Target, a GAD-related domain-containing protein from Enterobacterales (possibly one domain of it): MRDNDFGYFIDEFGEATQHIAVPNESIEKWRGKLPEKLLYYWKTEGWNSYKDGLFSIVNSDDYEGIVDMWLEDIPFEYMDSYHVIARSSFGNLYLCGEKTGTNLIVECLFNTIYYEKGNADHKNKQESDLDLAAFFSSKSLDSFDIEEGDDIWLFSK
Starting binder, a 63-residue minibinder: GIPLSESPKTPKGFLEILGIDTKEFLKENKDYSDNEIIERFAELVKERAKELGINLSITVIDN

The site on the target combines three surfaces. One is a helical stretch with Met69, Trp70, Pro75, Phe76, Tyr78 and Met79. Another is a strand running from Asn111 to Glu116. The third is a set of loop residues, including the acidic Glu72 and Asp73, the greasy Ile74 and the basic Lys117. The binder meets this site with three helices and a short strand, residues 57 to 61, which pairs with the target's strand through backbone hydrogen bonds. Everything here, structures and outcomes alike, is computed; nothing has been measured in an assay. Each mutant is compared with the template, meaning the best design so far, and the template changes only when a mutant outranks it.

The first mutant has two mutations in the binder's third helix: glutamine in place of Asn35 and leucine in place of Phe41. Asn35 hydrogen-bonds to the target's Tyr115 and to the backbone of Lys117, and packs against both residues. Phe41 packs on the target's Pro75. Does the pair help or hurt?

Result: The mutant is a much poorer predicted binder, and the template stays as it is. The model gives no reliable placement for the changed binder, so there are no new contacts to read. Glutamine is longer than asparagine and leucine lacks phenylalanine's aromatic ring, so either change could plausibly upset the fit, but the pair can't be separated.

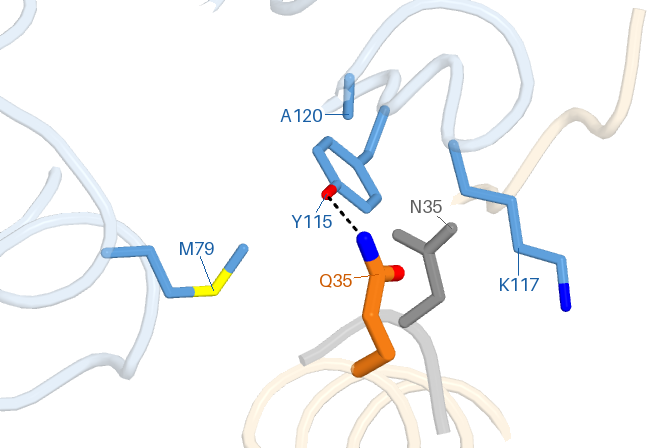
Close-up of glutamine in place of Asn35, with the old side chain in gray, the new one in orange and the target's Met79, Tyr115, Lys117 and Ala120 in blue. These views use one predicted model apiece and draw its polar contacts as dashes; some don't hold up in repeat predictions, and the text doesn't count them.

Next, leucine in place of Ile2, in the loop at the start of the binder. Ile2 makes no lasting contact with the target. What should a swap between two greasy side chains of equal size do here?

Result: Predicted binding is essentially unchanged, and the template is kept. Leu2 makes no lasting contact either, which probably explains why the swap matters so little.

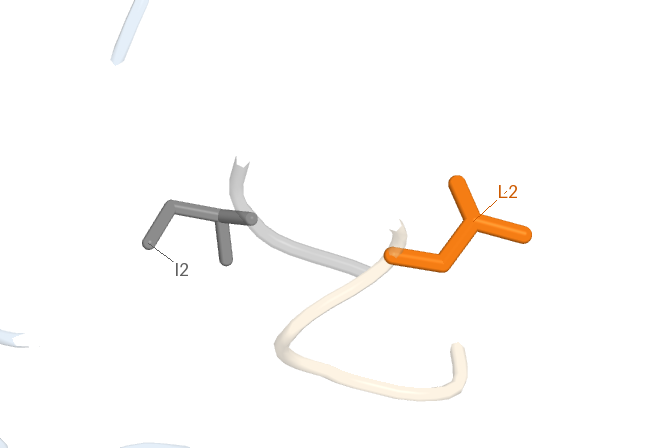
Close-up of leucine in place of Ile2, with the old binder laid onto the new pose and no target residue close enough to be drawn.

The same loop holds Leu4, which also lacks a steady partner on the target. How does the mutant with valine in place of Leu4 compare?

Result: It ranks level with the template, which is not replaced. Val4 is slightly smaller and still touches nothing steadily, so the interface probably has little to gain or lose from it.

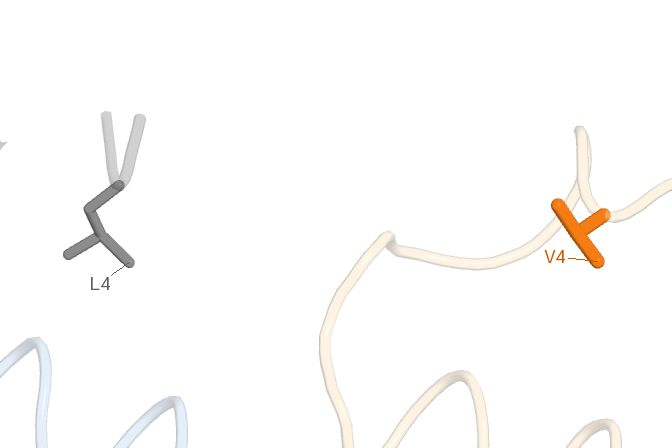
Close-up of valine in place of Leu4, with the old binder laid onto the new pose and no target residue close enough to be drawn.

Now two mutations where the binder's strand begins: lysine in place of Asn55 and phenylalanine in place of Ser57. The backbone of Asn55 hydrogen-bonds to the target's Asn111. Ser57 shares backbone hydrogen bonds with Asn111 and Ile113, and also hydrogen-bonds to Thr112. Can this edge take a long charged side chain and a large aromatic one?

Result: The mutant is predicted to weaken binding, so neither mutation is carried forward. Lys55 has no steady contact, and Phe57 keeps only the backbone pairing with Ile113. Nearby, binder Ile58 loses its packing on the target's Phe76, while Ile38 gains some on Pro75. The bulk of phenylalanine may disturb the strand pairing, though lysine could share the blame.

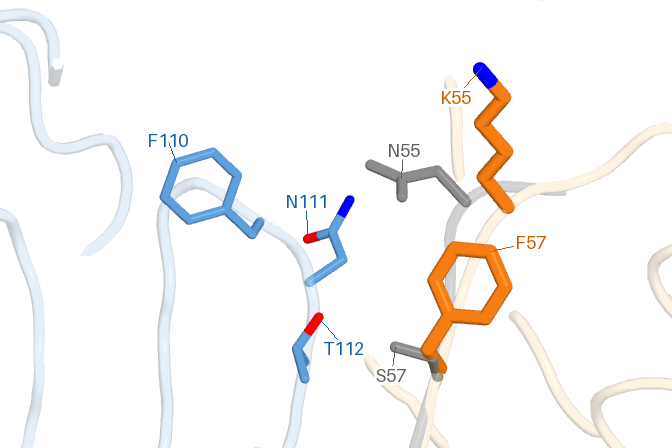
Close-up of phenylalanine in place of Ser57 and lysine in place of Asn55, with the target's Phe110, Asn111 and Thr112.

Ser57 changes again, this time to something small. The mutant has alanine in place of Ser57, together with leucine in place of Ile2. At stake is the serine's hydrogen bond to the target's Thr112, along with its backbone bonds to Asn111 and Ile113. How much is the bond to Thr112 worth?

Result: The mutant comes out about even with the template, which remains. Ala57 loses the bond to Thr112 but keeps both backbone pairings. Elsewhere, binder Glu39 now packs on the target's Lys117, and Asp62 forms a salt bridge with it. Alanine is small enough to leave the strand pairing alone, which may be why the loss costs so little.

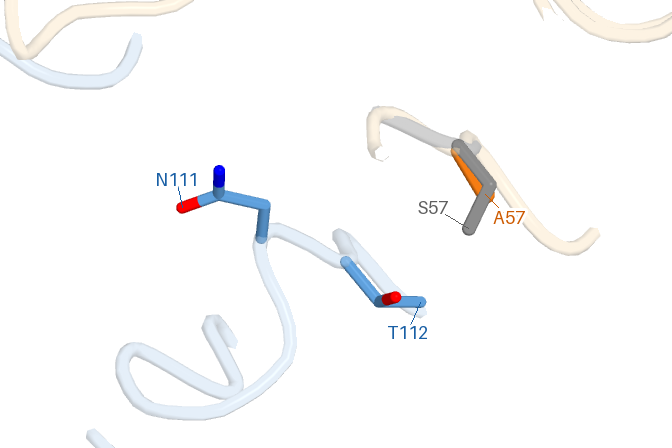
Close-up of alanine in place of Ser57, with the target's Asn111 and Thr112.

On the binder's second helix, Thr22 hydrogen-bonds to the backbone of the target's Asp73 and packs on Asp73 and Pro75. What happens with serine in place of Thr22, which keeps the hydroxyl but drops a methyl group?

Result: The mutant is predicted to destabilize the complex, and threonine stays in the template. Ser22 still makes the hydrogen bond and still packs on Asp73, but its contact with Pro75 is gone. Binder Ile37 and Ile38 pick up packing on Pro75, and Phe41 on Ile74, without making up the difference. The missing methyl is the likely reason.

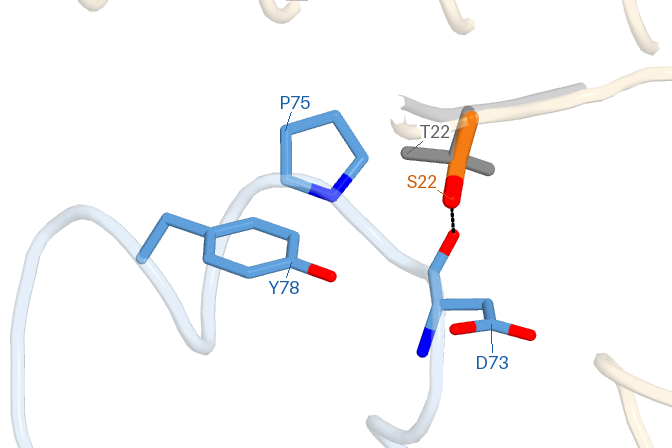
Close-up of serine in place of Thr22, with the target's Asp73, Pro75 and Tyr78.

Asp34 lies on the third helix and packs on the target's Met79. How does the complex fare with glycine in place of Asp34?

Result: This is a poorer predicted binder, and the template is unchanged. Gly34 hardly reaches Met79, and neighbouring Ile37 loses its packing there too. New contacts from Ile38 to Pro75, Glu39 to Lys117 and Phe41 to Ile74 don't compensate. With no side chain, glycine has little to offer Met79, which probably accounts for part of the loss.

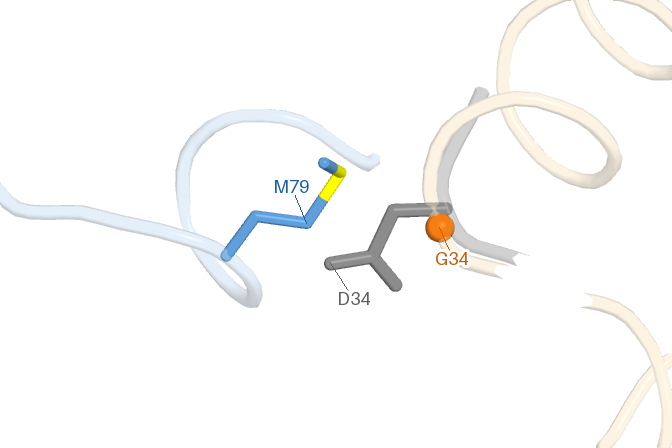
Close-up of glycine in place of Asp34, with the target's Met79.

The same position can also be filled with something greasy. If valine takes the place of Asp34, does a hydrophobic partner suit Met79 better than the acid does?

Result: No; the mutant is predicted to weaken binding severely, and Asp34 remains in the template. Val34 does pack on Met79, and binder Ile58 even gains packing on Ile74, so the contacts don't explain the drop. Both replacements tried here remove the aspartate's negative charge, which may matter in a way the contact list doesn't show.

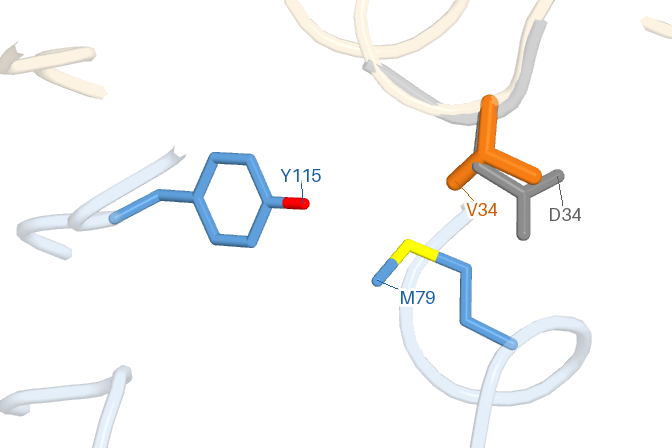
Close-up of valine in place of Asp34, with the target's Met79 and Tyr115.

Back on the second helix, Lys23 only grazes the target's Tyr78. What does arginine in place of Lys23 change?

Result: Very little. The mutant is predicted to bind about as well as the template, which is retained. Arg23 has no steady contact, and since the positive charge is preserved at a spot that contributed little, a flat outcome is plausible.

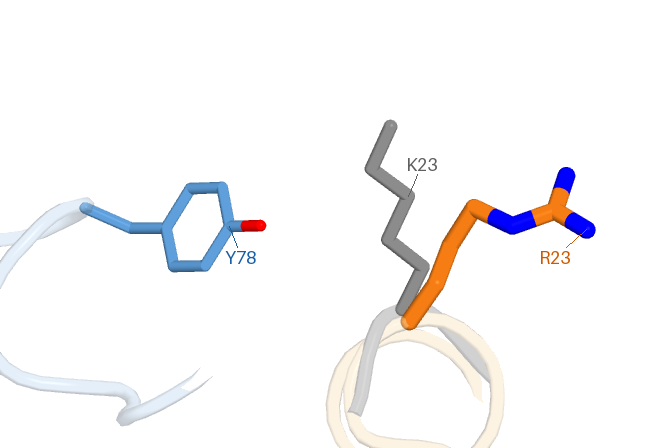
Close-up of arginine in place of Lys23, with the target's Tyr78.

Thr22 comes up once more, now with histidine in its place. The threonine's hydrogen bond to the backbone of the target's Asp73 and its packing on Asp73 and Pro75 are again in play. Could a larger, polar ring serve this acidic spot?

Result: The histidine mutant is a much poorer predicted binder, and the template keeps threonine. His22 hydrogen-bonds to Asp73 itself rather than to its backbone, and contact with Pro75 disappears, as it did with serine. Binder Lys12 stops packing on Asp73, and Asn35 loses its hydrogen bond to the backbone of Lys117. Gains by Ile37 on Pro75, Phe41 on Ile74 and Leu56 on Asn111 don't rescue it. Histidine is probably too bulky for this place.

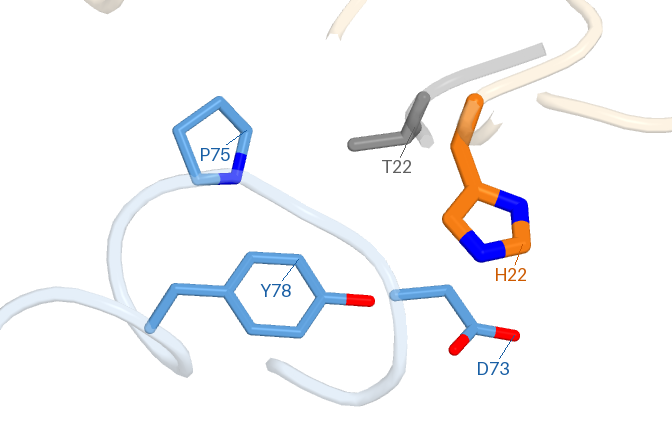
Close-up of histidine in place of Thr22, with the target's Asp73, Pro75 and Tyr78.

The next mutant has valine in place of Leu26, on the second helix, and tyrosine in place of Glu39, on the third. Leu26 packs on the target's Pro75 and Tyr78, while Glu39 forms a salt bridge with Lys117. What is the combined effect?

Result: The pair is predicted to destabilize the complex badly, and neither mutation is kept. Val26 holds on to both of its partners, but Tyr39 has no steady contact. Asn35 also loses its packing on Lys117 and its hydrogen bond to that residue's backbone, while Ile58 gains packing on Ile74. Losing a negative charge opposite a lysine is a likely factor, though the pair doesn't prove it.

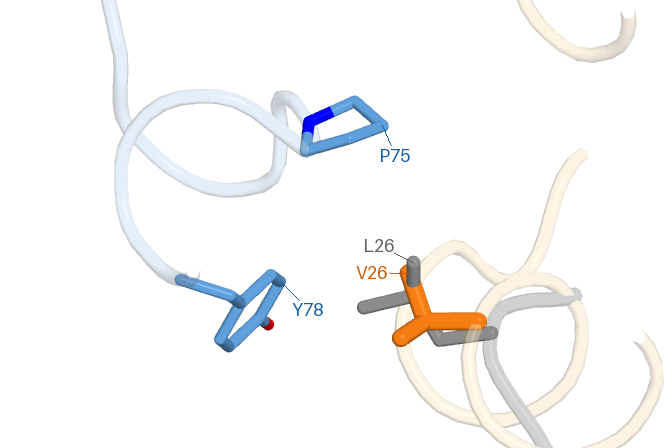
Close-up of valine in place of Leu26, with the target's Pro75 and Tyr78.

Two more mutations arrive together: alanine in place of Gly13, on the first helix, and isoleucine in place of Thr59, in the middle of the binder's strand. Gly13 has no steady contact. Thr59 shares backbone hydrogen bonds with the target's Ile113 and Tyr115 and packs on Tyr114. Where does this mutant rank?

Result: It is a better predicted binder and becomes the new template, carrying Ala13 and Ile59 forward. Ile59 keeps the backbone pairing and the contact with Tyr114, and adds packing on Thr112. Ala13 still touches nothing steadily. Ser57 trades its hydrogen bond to Thr112 for packing, Ile58 reaches Ile74, and Asp62 forms a salt bridge with Lys117. Isoleucine's larger greasy surface may help, but the gain belongs to the pair.

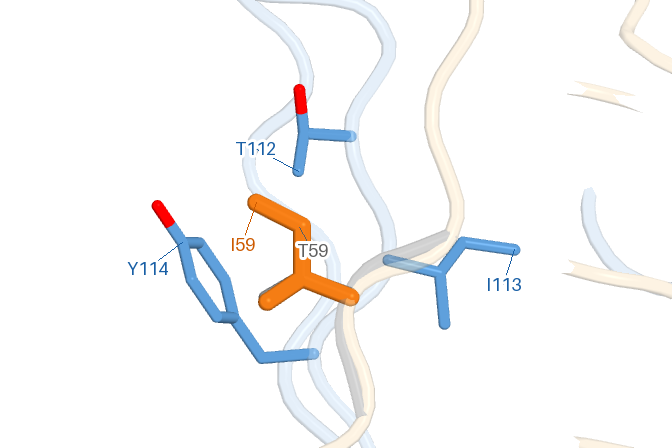
Close-up of isoleucine in place of Thr59, with the target's Thr112, Ile113 and Tyr114.

On the new template, the third helix takes glycine in place of Ile38 and arginine in place of Glu39. Ile38 packs on the target's Phe76, Met79 and Tyr115, and Glu39 holds its salt bridge with Lys117. What becomes of the complex?

Result: The mutant is predicted to weaken binding, and the template stands. The binder settles in a different pose, where Gly38 just grazes the target's Tyr63 and Arg87, and Arg39 packs on Tyr63. The original placement probably suffers from losing isoleucine's greasy side chain, though the reversed charge next door can't be ruled out.

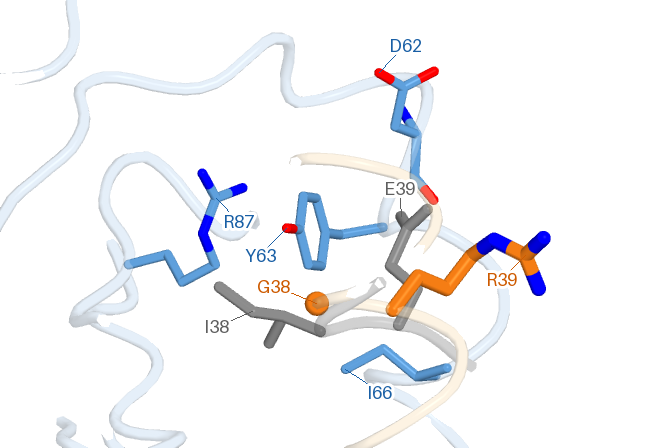
Close-up of glycine in place of Ile38 and arginine in place of Glu39, with the old binder laid onto the new pose and the target's Asp62, Tyr63, Ile66 and Arg87.

The start of the strand is changed again, with phenylalanine in place of both Asn55 and Ser57. In the template, the backbone of Asn55 hydrogen-bonds to the target's Asn111, while Ser57 pairs by backbone with Asn111 and Ile113 and packs on Thr112. Is there room for two aromatic rings?

Result: The double mutant is a far poorer predicted binder, and the template is not updated. The model can't settle on a trustworthy arrangement, so any new contacts are unknown. Crowding by two large side chains is a reasonable guess, but the mutant doesn't show which one does more harm.

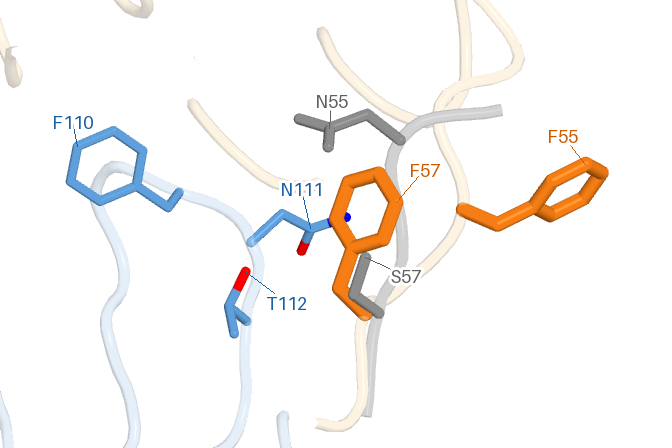
Close-up of phenylalanine in place of Ser57 and of Asn55, with the target's Phe110, Asn111 and Thr112.

Between those two positions sits Leu56, a loop residue that only brushes the target's Asn111. What does phenylalanine in place of Leu56 do on its own?

Result: The mutant is predicted to strengthen binding, and it becomes the template, with Phe56 joining Ala13 and Ile59. Phe56 now packs firmly on Asn111, and so does binder Phe14, while Ser57 gives up its packing on Thr112. The larger aromatic surface likely makes the difference, and here a single mutation accounts for the whole gain.

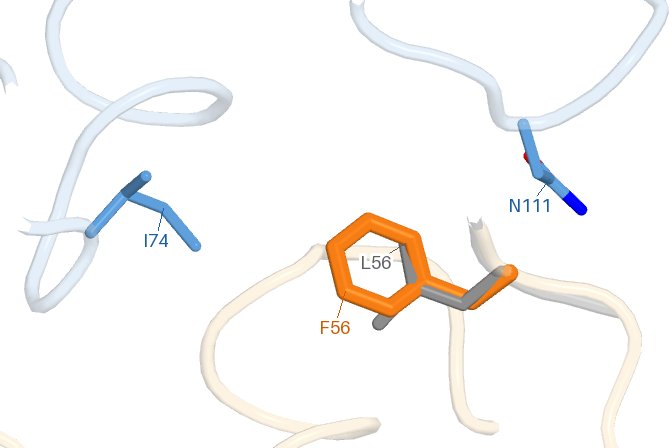
Close-up of phenylalanine in place of Leu56, with the target's Ile74 and Asn111.

With Phe56 in place, Ser57 touches the target only through its backbone bonds to Asn111 and Ile113. How does alanine in place of Ser57 rank now?

Result: The two designs are predicted to bind about equally well, so the template keeps its serine. Ala57 retains both backbone bonds. Phe14 loses its packing on Asn111 and Ile59 its packing on Thr112, yet the ranking hardly moves. As the serine side chain had no recorded contact of its own, its removal would be expected to cost little.

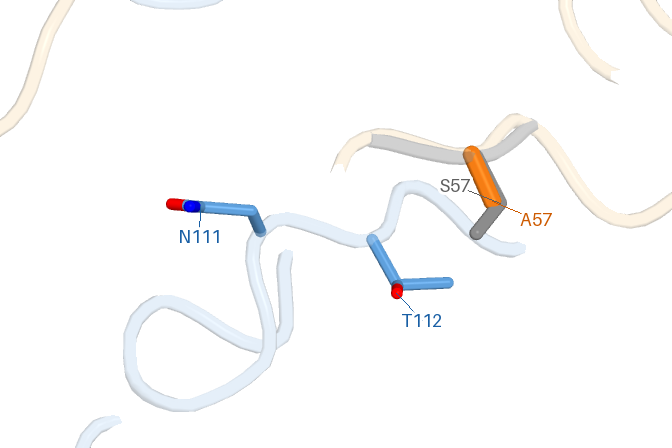
Close-up of alanine in place of Ser57, with the target's Asn111 and Thr112.

The best design overall is therefore the template with Ala13, Phe56 and Ile59, which is predicted to bind better than the starting binder: GIPLSESPKTPKAFLEILGIDTKEFLKENKDYSDNEIIERFAELVKERAKELGINFSIIVIDN

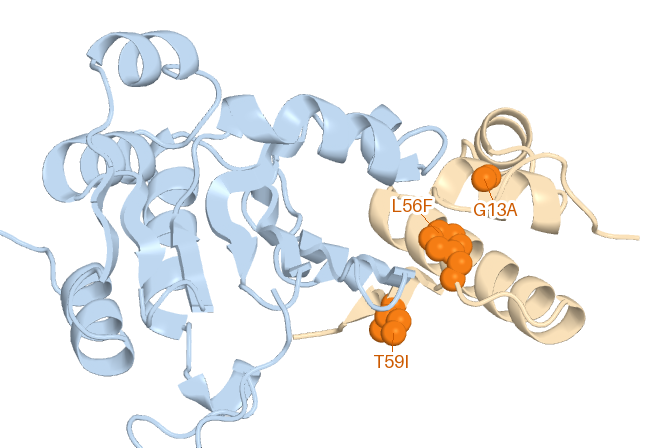
The whole final complex, with the target in pale blue, the binder in pale orange and the side chains that differ from the start as orange spheres.

What does this target want from a binder? The predictions favor a strand laid along the target's Asn111 to Lys117, held by backbone hydrogen bonds from residues 57, 59 and 61. Position 57 accepts serine or alanine equally well, whereas both mutants with phenylalanine there rank worse, each with position 55 changed too. Next door, an aromatic residue at 56 is favored against Asn111, and that result stands on its own. Isoleucine at 59 looks useful against Thr112 and Tyr114, though it was tried only alongside Ala13.

On the helices, threonine suits position 22, where it bonds to the backbone of Asp73 and packs on Pro75; serine and histidine both lose the Pro75 contact and rank lower. Aspartate is favored at 34 over glycine or valine, for reasons the contacts leave partly open. Opposite Lys117, an acid at 39 makes chemical sense, and both mutants lacking it do worse, but each carries a second mutation. The same caution applies to Asn35, Phe41 and the greasy Ile38, whose replacements were never tested alone. Positions 2, 4 and 23 tolerate similar side chains and offer little leverage. Best avoided, on these predictions, are bulk at 22, loss of the acid at 34 and large side chains crowded together at 55 and 57.